The target was a HicB-like antitoxin domain-containing protein from Candidatus Falkowbacteria, and the sequence used may cover only one domain of it. The site comprised exposed β-strands, their neighbouring loops and an adjacent helical face.

Target sequence: MENKTFQINLIAEKEGGYTVTVPQLPGCVSYGKTIEEAKRNIQEAVSLHLANVKEHNKRDFKSIINKTVFSTVIEIKESCA

Starting antibody Fv: VH: EVQLVESGGGLVQPGGSLRLSCATSGYTYSLLAMHWMRQAPGKGLEWVAGINRVLGEISYADSVKGRFTISVDKSKNTLYLQMNSLRAEDTAVYYCARPPAKFLIFPLVPFDVWGQGTLVTVSS VL: DIQMTQSPSSLSASVGDRVTITCRASQDVSGYLNWYQQKPGKAPKLLIYYTSRLQSGVPSRFSGSGSGTDYTLTISSLQPEDFATYYCQQSNNYPLTFGAGTKVEIK

Modelled complex:
């Protein structure tokens, strides 16, 4: 089985815990009290979403799996921010 | 333990307004995605409105669109439903509810925690 | 809007009976189908989500199945605490919609 990697964003909540989102899959959002819990929860949500798409929309599934995604950062100078 | 408690129901005349509150206690991630359902006396369940603060999305049932407004005040840990131009057919017990932490966003939207409900009666 | 049609609207059964409740959607809901139990004067309780996944704390006598437009809730051996009204709910499309309910009564 070939593994597929998805970028996740973790947002620390002021009240504690982490909201976790997946930029490639906007419908997948989870929460966890710790980073580890948030990661487990979003992994389950992503797995369920992908299984559903694979069963019900194979074209979309292949589009998601075959997309190459790169992540980077940019620096904004103080005078422009 | 998370608890949801609705309040603000009561008797109101047609054309009137009410604001329902849903107070959350315990862990407050519930305010990220919250929904209102209603149930007319002796009838089935109806979804009314939902708010997703992660994606900034709000949705309404057609029967209430333009009359009801869903909102969240995070500083008070409270979900609101502002109901204007009330009609007799809006008479129901109103429930707030949340999706589980794993599935906060559409399309998998079951509701694992519900409040106790608050009764709204619209009658002359 | 996706209309959800539940059958039967009510049924009478004895403790120990196998009970089957069906839910038909007016269009494919892709397995995004949930089941709730509601007792008089109480809020609904989630039983099953995503067709067949059992919510934590729900007894294994409850099971769900189906695909496309046709879904089923089964109680393998009815217990006294299972007399209630059961609702299906789809979440494939907004607006979220519920079936009209199936009342399970003691015979």
């Amino acid at each position: 089985m070939e593994n597929k990697t998805f970028q996740i964003n973790l947002i620390a909540e002021k009240e504690g815990g982490y909201t976790v989102t997946v930029p490639q899959l906007p419908g997948c959002v989870s929460y966890g009290k710790t980073i580890e819990e948030a990661k487990r929860n979003i992994q389950e949500a992503v797995s369920l979403h992908l299984a559903n798409v694979k069963e019900h929309n194979k074209r979309d599934f292949k589009s998601i799996i075959n997309k190459t995604v790169f992540s980077t950062v940019i620096e904004i100078k103080e005078s422009c921010a | 333990e998370v608890q949801l408690v609705e309040s603000g129901g009561g008797l109101v005349q047609p054309g009137g307004s009410l604001r329902l509150s849903c107070a959350t206690s315990g862990y407050t991630y519930s305010l990220l995605a919250m929904h209102w359902m209603r149930q007319a006396p002796g009838k089935g369940l109806e979804w009314v409105a939902g708010i997703n603060r992660v994606l900034g999305e709000i949705s309404y049932a057609d029967s209430v669109k333009g009359r009801f407004t869903i909102s969240v005040d995070k500083s008070k840990n409270t979900l609101y439903l502002q109901m204007n131009s009330l009609r007799a057919e809006d008479t129901a017990v109103y429930y707030c509810a949340r999706p589980p932490a794993k599935f906060l966003i559409f399309p998998l939207v079951p509701f694992d925690v519900w409040g106790q409900g608050t009764l709204v009666t619209v009658s002359s | 809007d996706i209309q959800m049609t539940q059958s039967p609207s009510s049924l009478s059964a004895s403790v120990g009976d196998r009970v089957t409740i069906t839910c038909r959607a007016s269009q494919d809901v892709s397995g995004y189908l949930n089941w709730y139990q509601q007792k008089p004067g109480k809020a609904p309780k989630l039983l099953i989500y995503y067709t067949s996944r059992l919510q934590s704390g729900v007894p294994s006598r409850f099971s769900g199945s189906g695909s496309g437009t046709d879904y089923t809730l089964t109680i393998s051996s009815l217990q006294p605490e299972d007399f209630a009204t059961y609702y299906c709910q789809q979440s494939n499309n907004y607006p979220l919609t519920f079936g009209a309910g199936t009342k399970v009564e003691i015979k």

Numbering is sequential along each chain. Antibody residues are labelled heavy or light, and all others belong to the target. None of these antibodies was made or assayed, so every structure and outcome is a computed prediction.

At the start, CDR-H3 lay along a target strand, with heavy A101 and L104 forming backbone hydrogen bonds to target Y31 and V29. Heavy K102 formed a salt bridge with target E44, and heavy F103 rested against target A45 and L48. The light chain met the helix around target L48, N52 and H56. Each step edited the template, meaning the best design so far.

## Step 1: heavy L104P/I105F, light R53P

In this binder, heavy L104P/I105F with light R53P was predicted to reduce binding. Both heavy residues had contacted target V29, and light R53 had touched target L48. The variant could not be placed reliably. Proline lacks a backbone NH and may have disrupted strand pairing, but no edit was isolated.

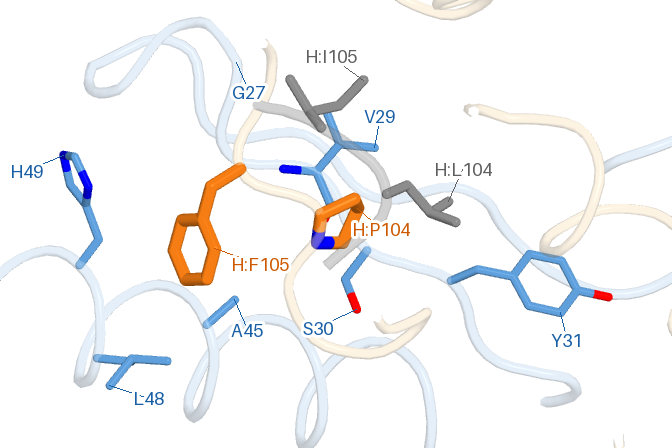
Heavy L104P/I105F near target G27, V29 and S30, with old side chains gray, new ones orange and target residues blue. Dashes in these pictures mark polar contacts in a single prediction; the text follows the consensus of the predictions, so the two can differ.

## Step 2: light S30N

With light S30N included, the binder was expected to track the template closely. This CDR-L1 residue kept its backbone hydrogen bond to target N52 and added a hydrogen bond to H56. Elsewhere, heavy K74 lost its salt bridge to target E15, perhaps offsetting the gain. The edit was not kept.

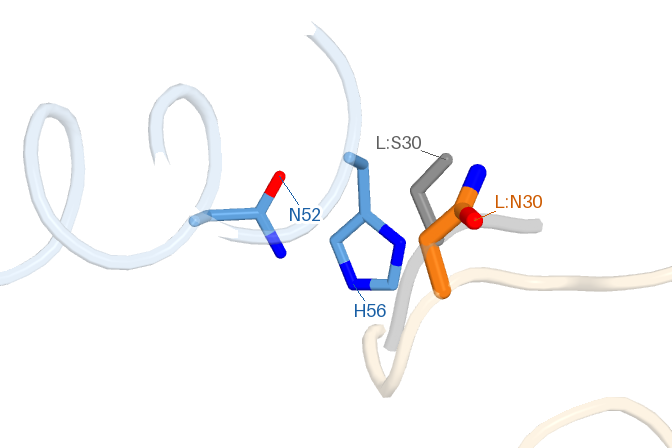
Light S30N beside target N52 and H56.

## Step 3: heavy F103A

With heavy F103A in place, the modelled binder plausibly bound about as well as the template. Alanine hardly reached target A45 and L48, but the pose shifted, and heavy K102 gained a backbone hydrogen bond with target A45 as heavy A101 lost its own with target Y31. Rearrangement may have compensated for the missing ring. The template stayed unchanged.

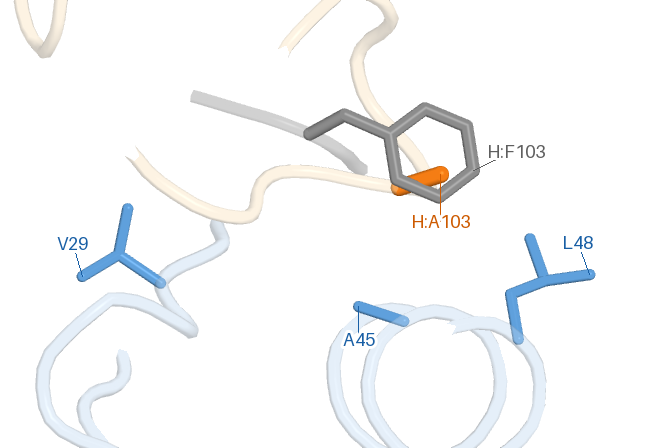
Heavy F103A with target V29, A45 and L48.

## Step 4: heavy L32T/F103Y, light Y50L

Heavy L32T/F103Y with light Y50L did not appreciably alter predicted binding. Heavy Y103 kept the helix contacts and also reached target E44, while heavy T32 gave up only marginal contacts. Light L50 still lay against target L48 and N52 but lost the hydrogen bond to N52. Gains and losses may have balanced in the shifted pose, and none of the edits was retained.

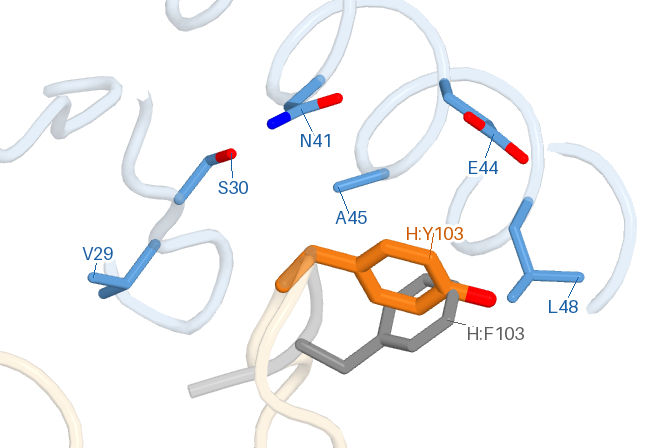
Heavy F103Y with target E44, A45 and L48.

## Step 5: heavy V54A

Carrying heavy V54A, the binder was expected to stay level with the template. The smaller CDR-H2 side chain still touched target V29, suggesting that valine's extra bulk mattered little here. The template kept its valine.

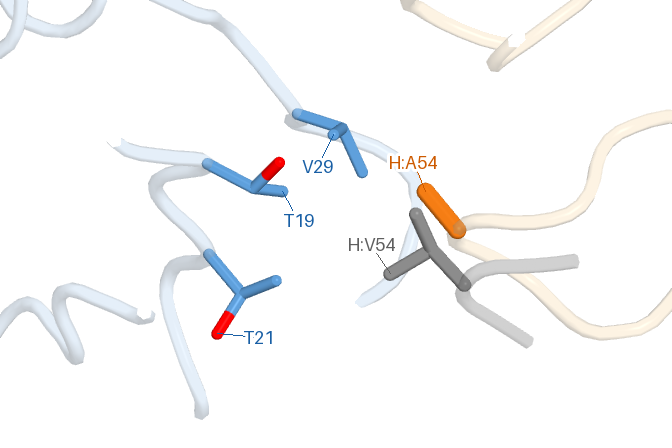
Heavy V54A near target T19, T21 and V29.

## Step 6: heavy L55F/K102Y/F106V

With heavy L55F/K102Y/F106V, the modelled binder plausibly bound worse, and no dependable pose emerged. Heavy L55 and F106 had only grazed the target, whereas heavy K102 had engaged target S30, N41 and E44. Removing the positive charge opposite E44 was a likely cause, though the other edits could have contributed.

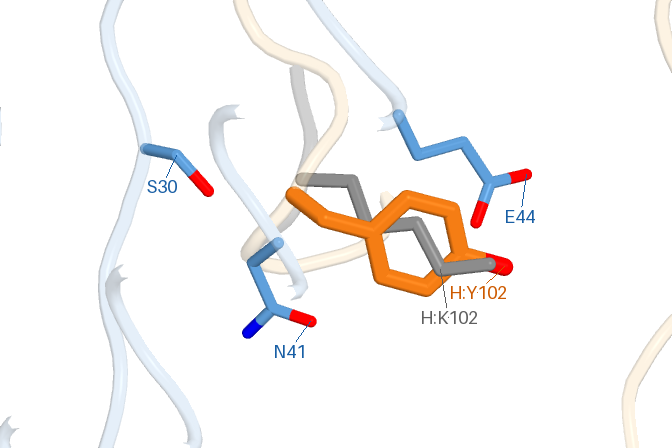
Heavy K102Y with target S30, N41 and E44.

## Step 7: heavy L108Q

In this binder, heavy L108Q left predicted binding about the same and was not adopted. The polar glutamine lost leucine's contact with target L48, which suggested that this CDR-H3 contact was dispensable, perhaps because other side chains also covered L48.

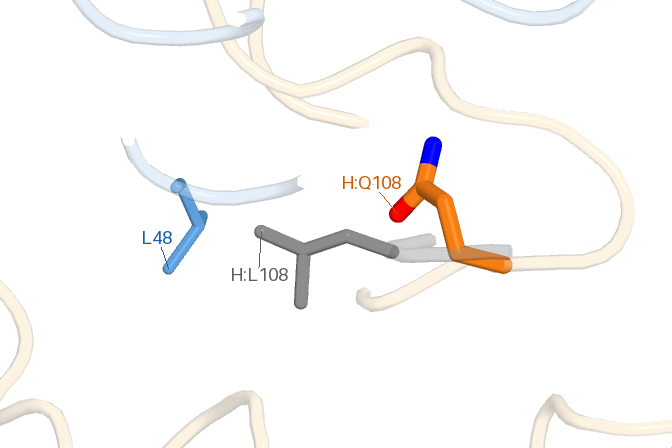
Heavy L108Q near target L48.

## Step 8: heavy F106S

With heavy F106S included, the binder was expected to outbind the template by a wide margin. Phenylalanine had merely brushed target G27, whereas serine formed a backbone-to-backbone hydrogen bond with it. The smaller residue probably let CDR-H3 settle closer and extend its pairing along the target. Heavy Y27 and T28 also gained contact with target E15, and heavy L55 with target P26, although a few contacts were lost, including the heavy K74 salt bridge. This design became the template.

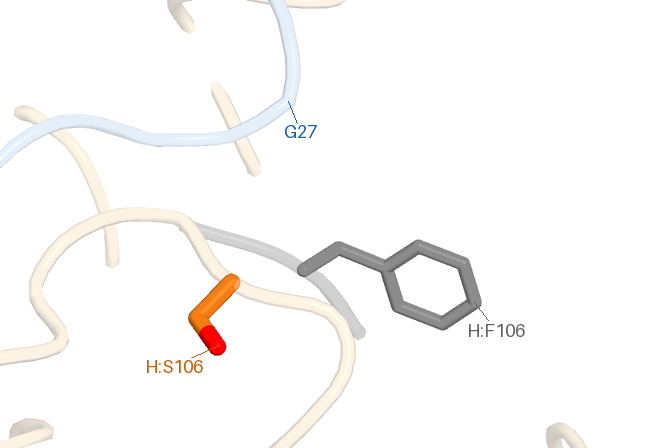
Heavy F106S beside target G27.

## Step 9: heavy A101G/I105N, light S30Y

With heavy A101G/I105N and light S30Y in place, the modelled binder plausibly bound worse. Heavy G101 kept its backbone bond to target Y31 but lost the packing. Heavy N105 bonded to the backbone of target G27 instead of V29, and heavy S106 lost its own bond to G27. Light Y30 made the same contacts as serine, so the heavy edits seemed the likelier cause.

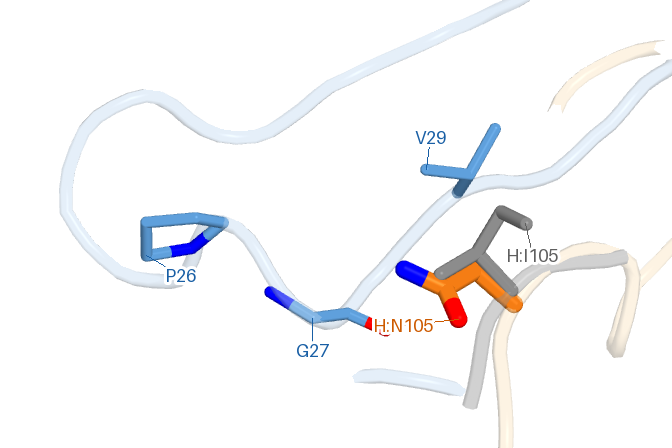
Heavy I105N with target P26, G27 and V29.

## Step 10: heavy I105N

On its own, heavy I105N reduced predicted binding. Isoleucine had lain against target G27 and V29 and shared a backbone hydrogen bond with V29, while asparagine only skimmed this stretch. In this setting, the polar side chain apparently surrendered nonpolar contact without finding a hydrogen bond in return.

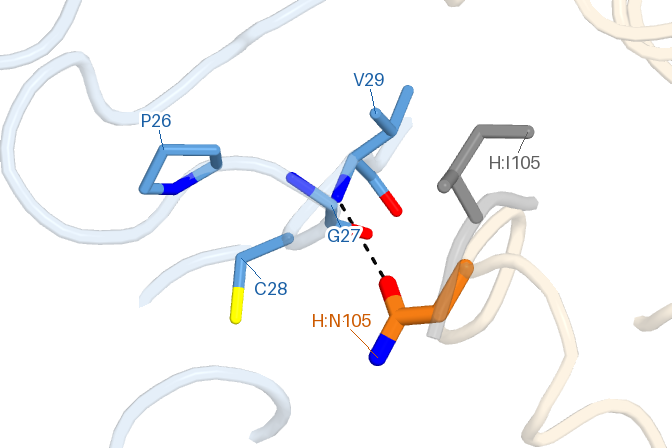
Heavy I105N alongside target G27, C28 and V29.

## Step 11: heavy F103N

Carrying heavy F103N, the binder was expected to fall far short of the template. The ring had covered target A45 and L48, and the variant had no trustworthy pose. Since alanine had been tolerated, albeit in an earlier template, a polar amide facing this nonpolar patch was a likelier problem than lost bulk alone.

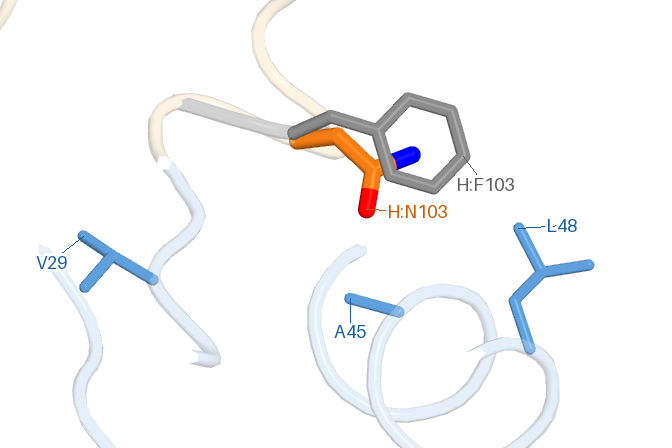
Heavy F103N with target V29, A45 and L48.

## Step 12: heavy I105N/P110F, light S30Y

With heavy I105N/P110F and light S30Y in place, the modelled binder plausibly bound better. Heavy N105 lost isoleucine's packing but hydrogen-bonded to the backbone of target V29, and light Y30 preserved the contacts with target N52 and H56. Heavy L32, V54 and L55 gained contacts with target Y31, T19 and V29, respectively, while light R53 lost a salt bridge to target E44.

Heavy position 110 made no lasting target contact before or after. Replacing its proline may have reshaped CDR-H3 to suit the asparagine, but that edit was never tried alone. All three edits entered the template together.

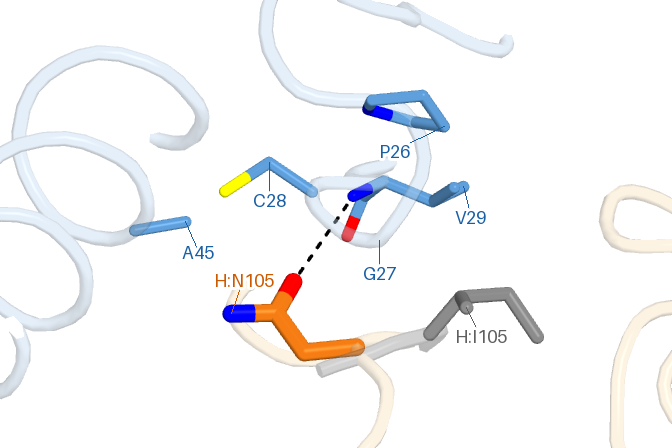
Heavy I105N with target G27, C28, V29 and A45.

## Step 13: light Y50H

In this binder, light Y50H lowered predicted binding. Like tyrosine, histidine in this CDR-L2 position touched target L48 and N52 and hydrogen-bonded to N52. Only a contact between heavy F103 and target E44 disappeared, so the contacts did not clearly explain the decline.

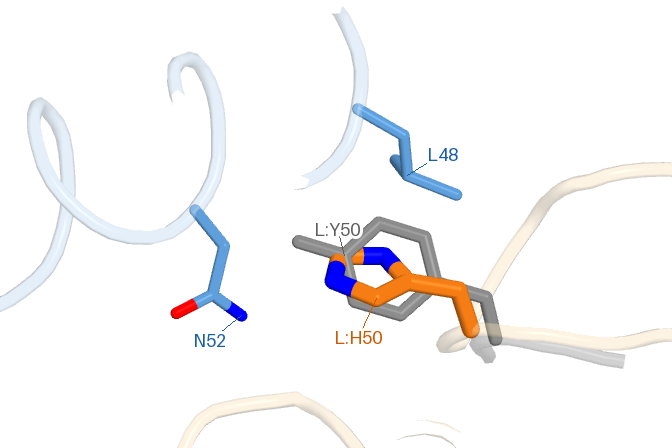
Light Y50H beside target L48 and N52.

## Step 14: heavy A101G

With heavy A101G included, the binder was expected to underperform the template. The backbone hydrogen bond to target Y31 survived, but packing against that residue vanished, and no other contact changed. Alanine's methyl group therefore seemed useful, and glycine may also have loosened the loop.

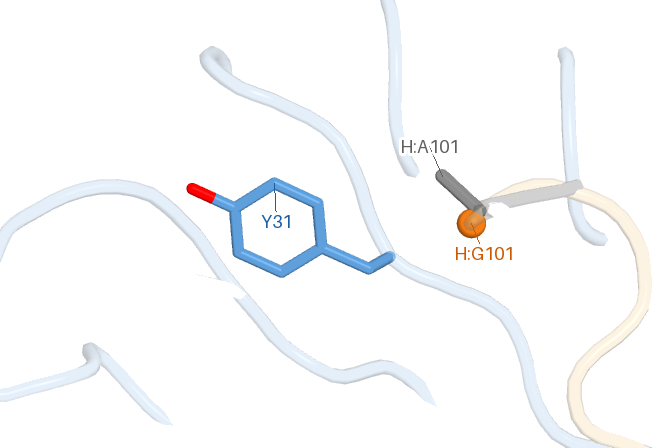
Heavy A101G beside target Y31.

## Step 15: light V29I

With light V29I in place, the modelled binder plausibly bound much as before. Neither side chain at this CDR-L1 position made steady contact with the target, consistent with a neutral swap. The edit was left out.

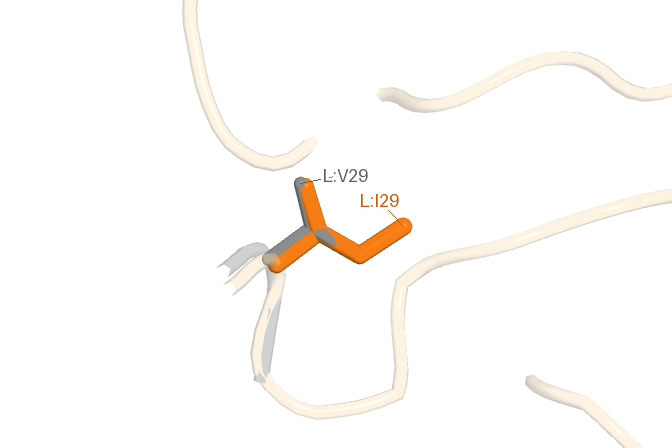
Light V29I, with no target residue near enough to draw.

## Step 16: heavy Y29L/L55D, light Y30N

Heavy Y29L/L55D with light Y30N sharply reduced predicted binding. Each position lost packing: heavy 29 against target Y31, heavy 55 against target G27 and V29, and light 30 against target H56. The bond between heavy S106 and target G27 also disappeared. Removing aromatic rings and placing a charge beside a nonpolar surface could both have hurt, but their shares could not be separated.

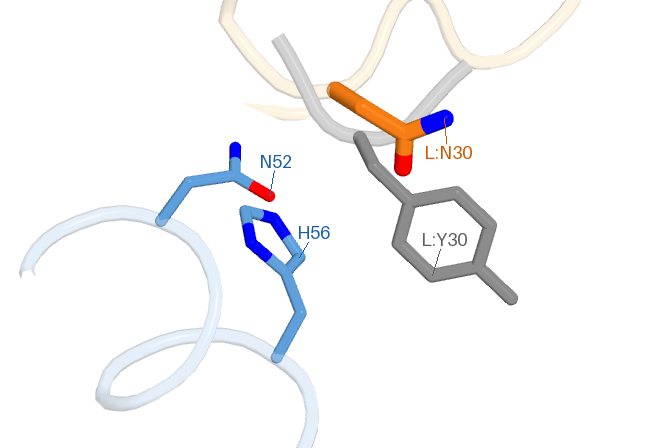
Light Y30N with target N52 and H56.

## Step 17: heavy L55I/F103Y/L108V

Carrying heavy L55I/F103Y/L108V, the binder was expected to trail the template. Heavy I55 and V108 scarcely reached target V29 and L48, respectively, and heavy Y103 kept target A45 and L48 but lost E44. The β-branched replacements may have fitted less well than leucine, and new contacts from heavy N105 and P107 apparently did not compensate.

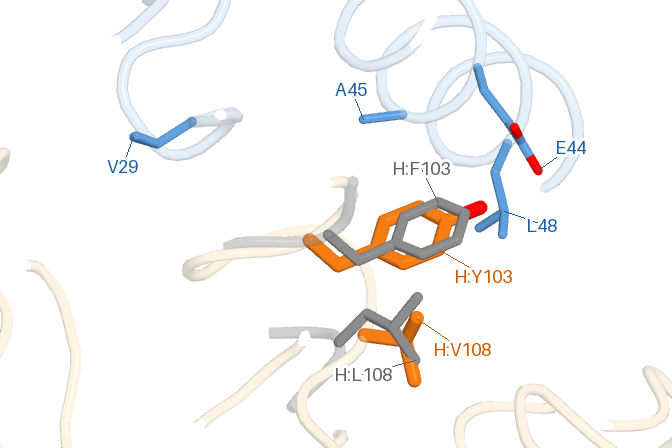
Heavy F103Y/L108V with target E44, A45 and L48.

## The resulting design

The best design came from step 12 and carried heavy I105N/F106S/P110F and light S30Y. It was predicted to bind far better than the starting antibody, with moderate confidence in the modelled interface.

Final antibody Fv: VH: EVQLVESGGGLVQPGGSLRLSCATSGYTYSLLAMHWMRQAPGKGLEWVAGINRVLGEISYADSVKGRFTISVDKSKNTLYLQMNSLRAEDTAVYYCARPPAKFLNSPLVFFDVWGQGTLVTVSS VL: DIQMTQSPSSLSASVGDRVTITCRASQDVYGYLNWYQQKPGKAPKLLIYYTSRLQSGVPSRFSGSGSGTDYTLTISSLQPEDFATYYCQQSNNYPLTFGAGTKVEIK

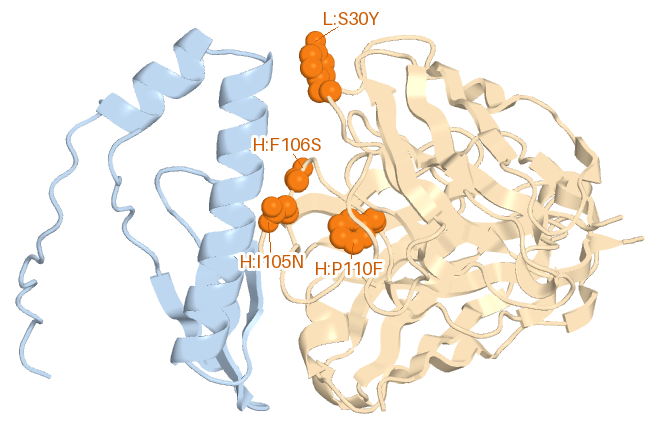
The final complex, with the target pale blue, the binder pale orange and side chains that differ from the start as orange spheres.

The predictions favored a CDR-H3 that paired with the target backbone, through heavy A101, L104 and S106 opposite target Y31, V29 and G27. Alanine was preferred to glycine at heavy 101, and small serine to phenylalanine at heavy 106. Against the helix, the favored design kept a positive heavy K102 beside target E44, a nonpolar heavy F103 over target A45 and L48, and light Y32 and Y50 hydrogen-bonding to target N52. Aromatic heavy Y29 and aliphatic heavy L55 covered the strand, though they were only ever edited in combinations.

The predictions argued against asparagine at heavy 103 and histidine at light 50 and, less directly, against proline in the paired segment, loss of the charge at heavy 102 and aspartate at heavy 55. Heavy I105N was unfavorable alone and was favored only alongside heavy P110F and light S30Y, so those edits were best treated as a set.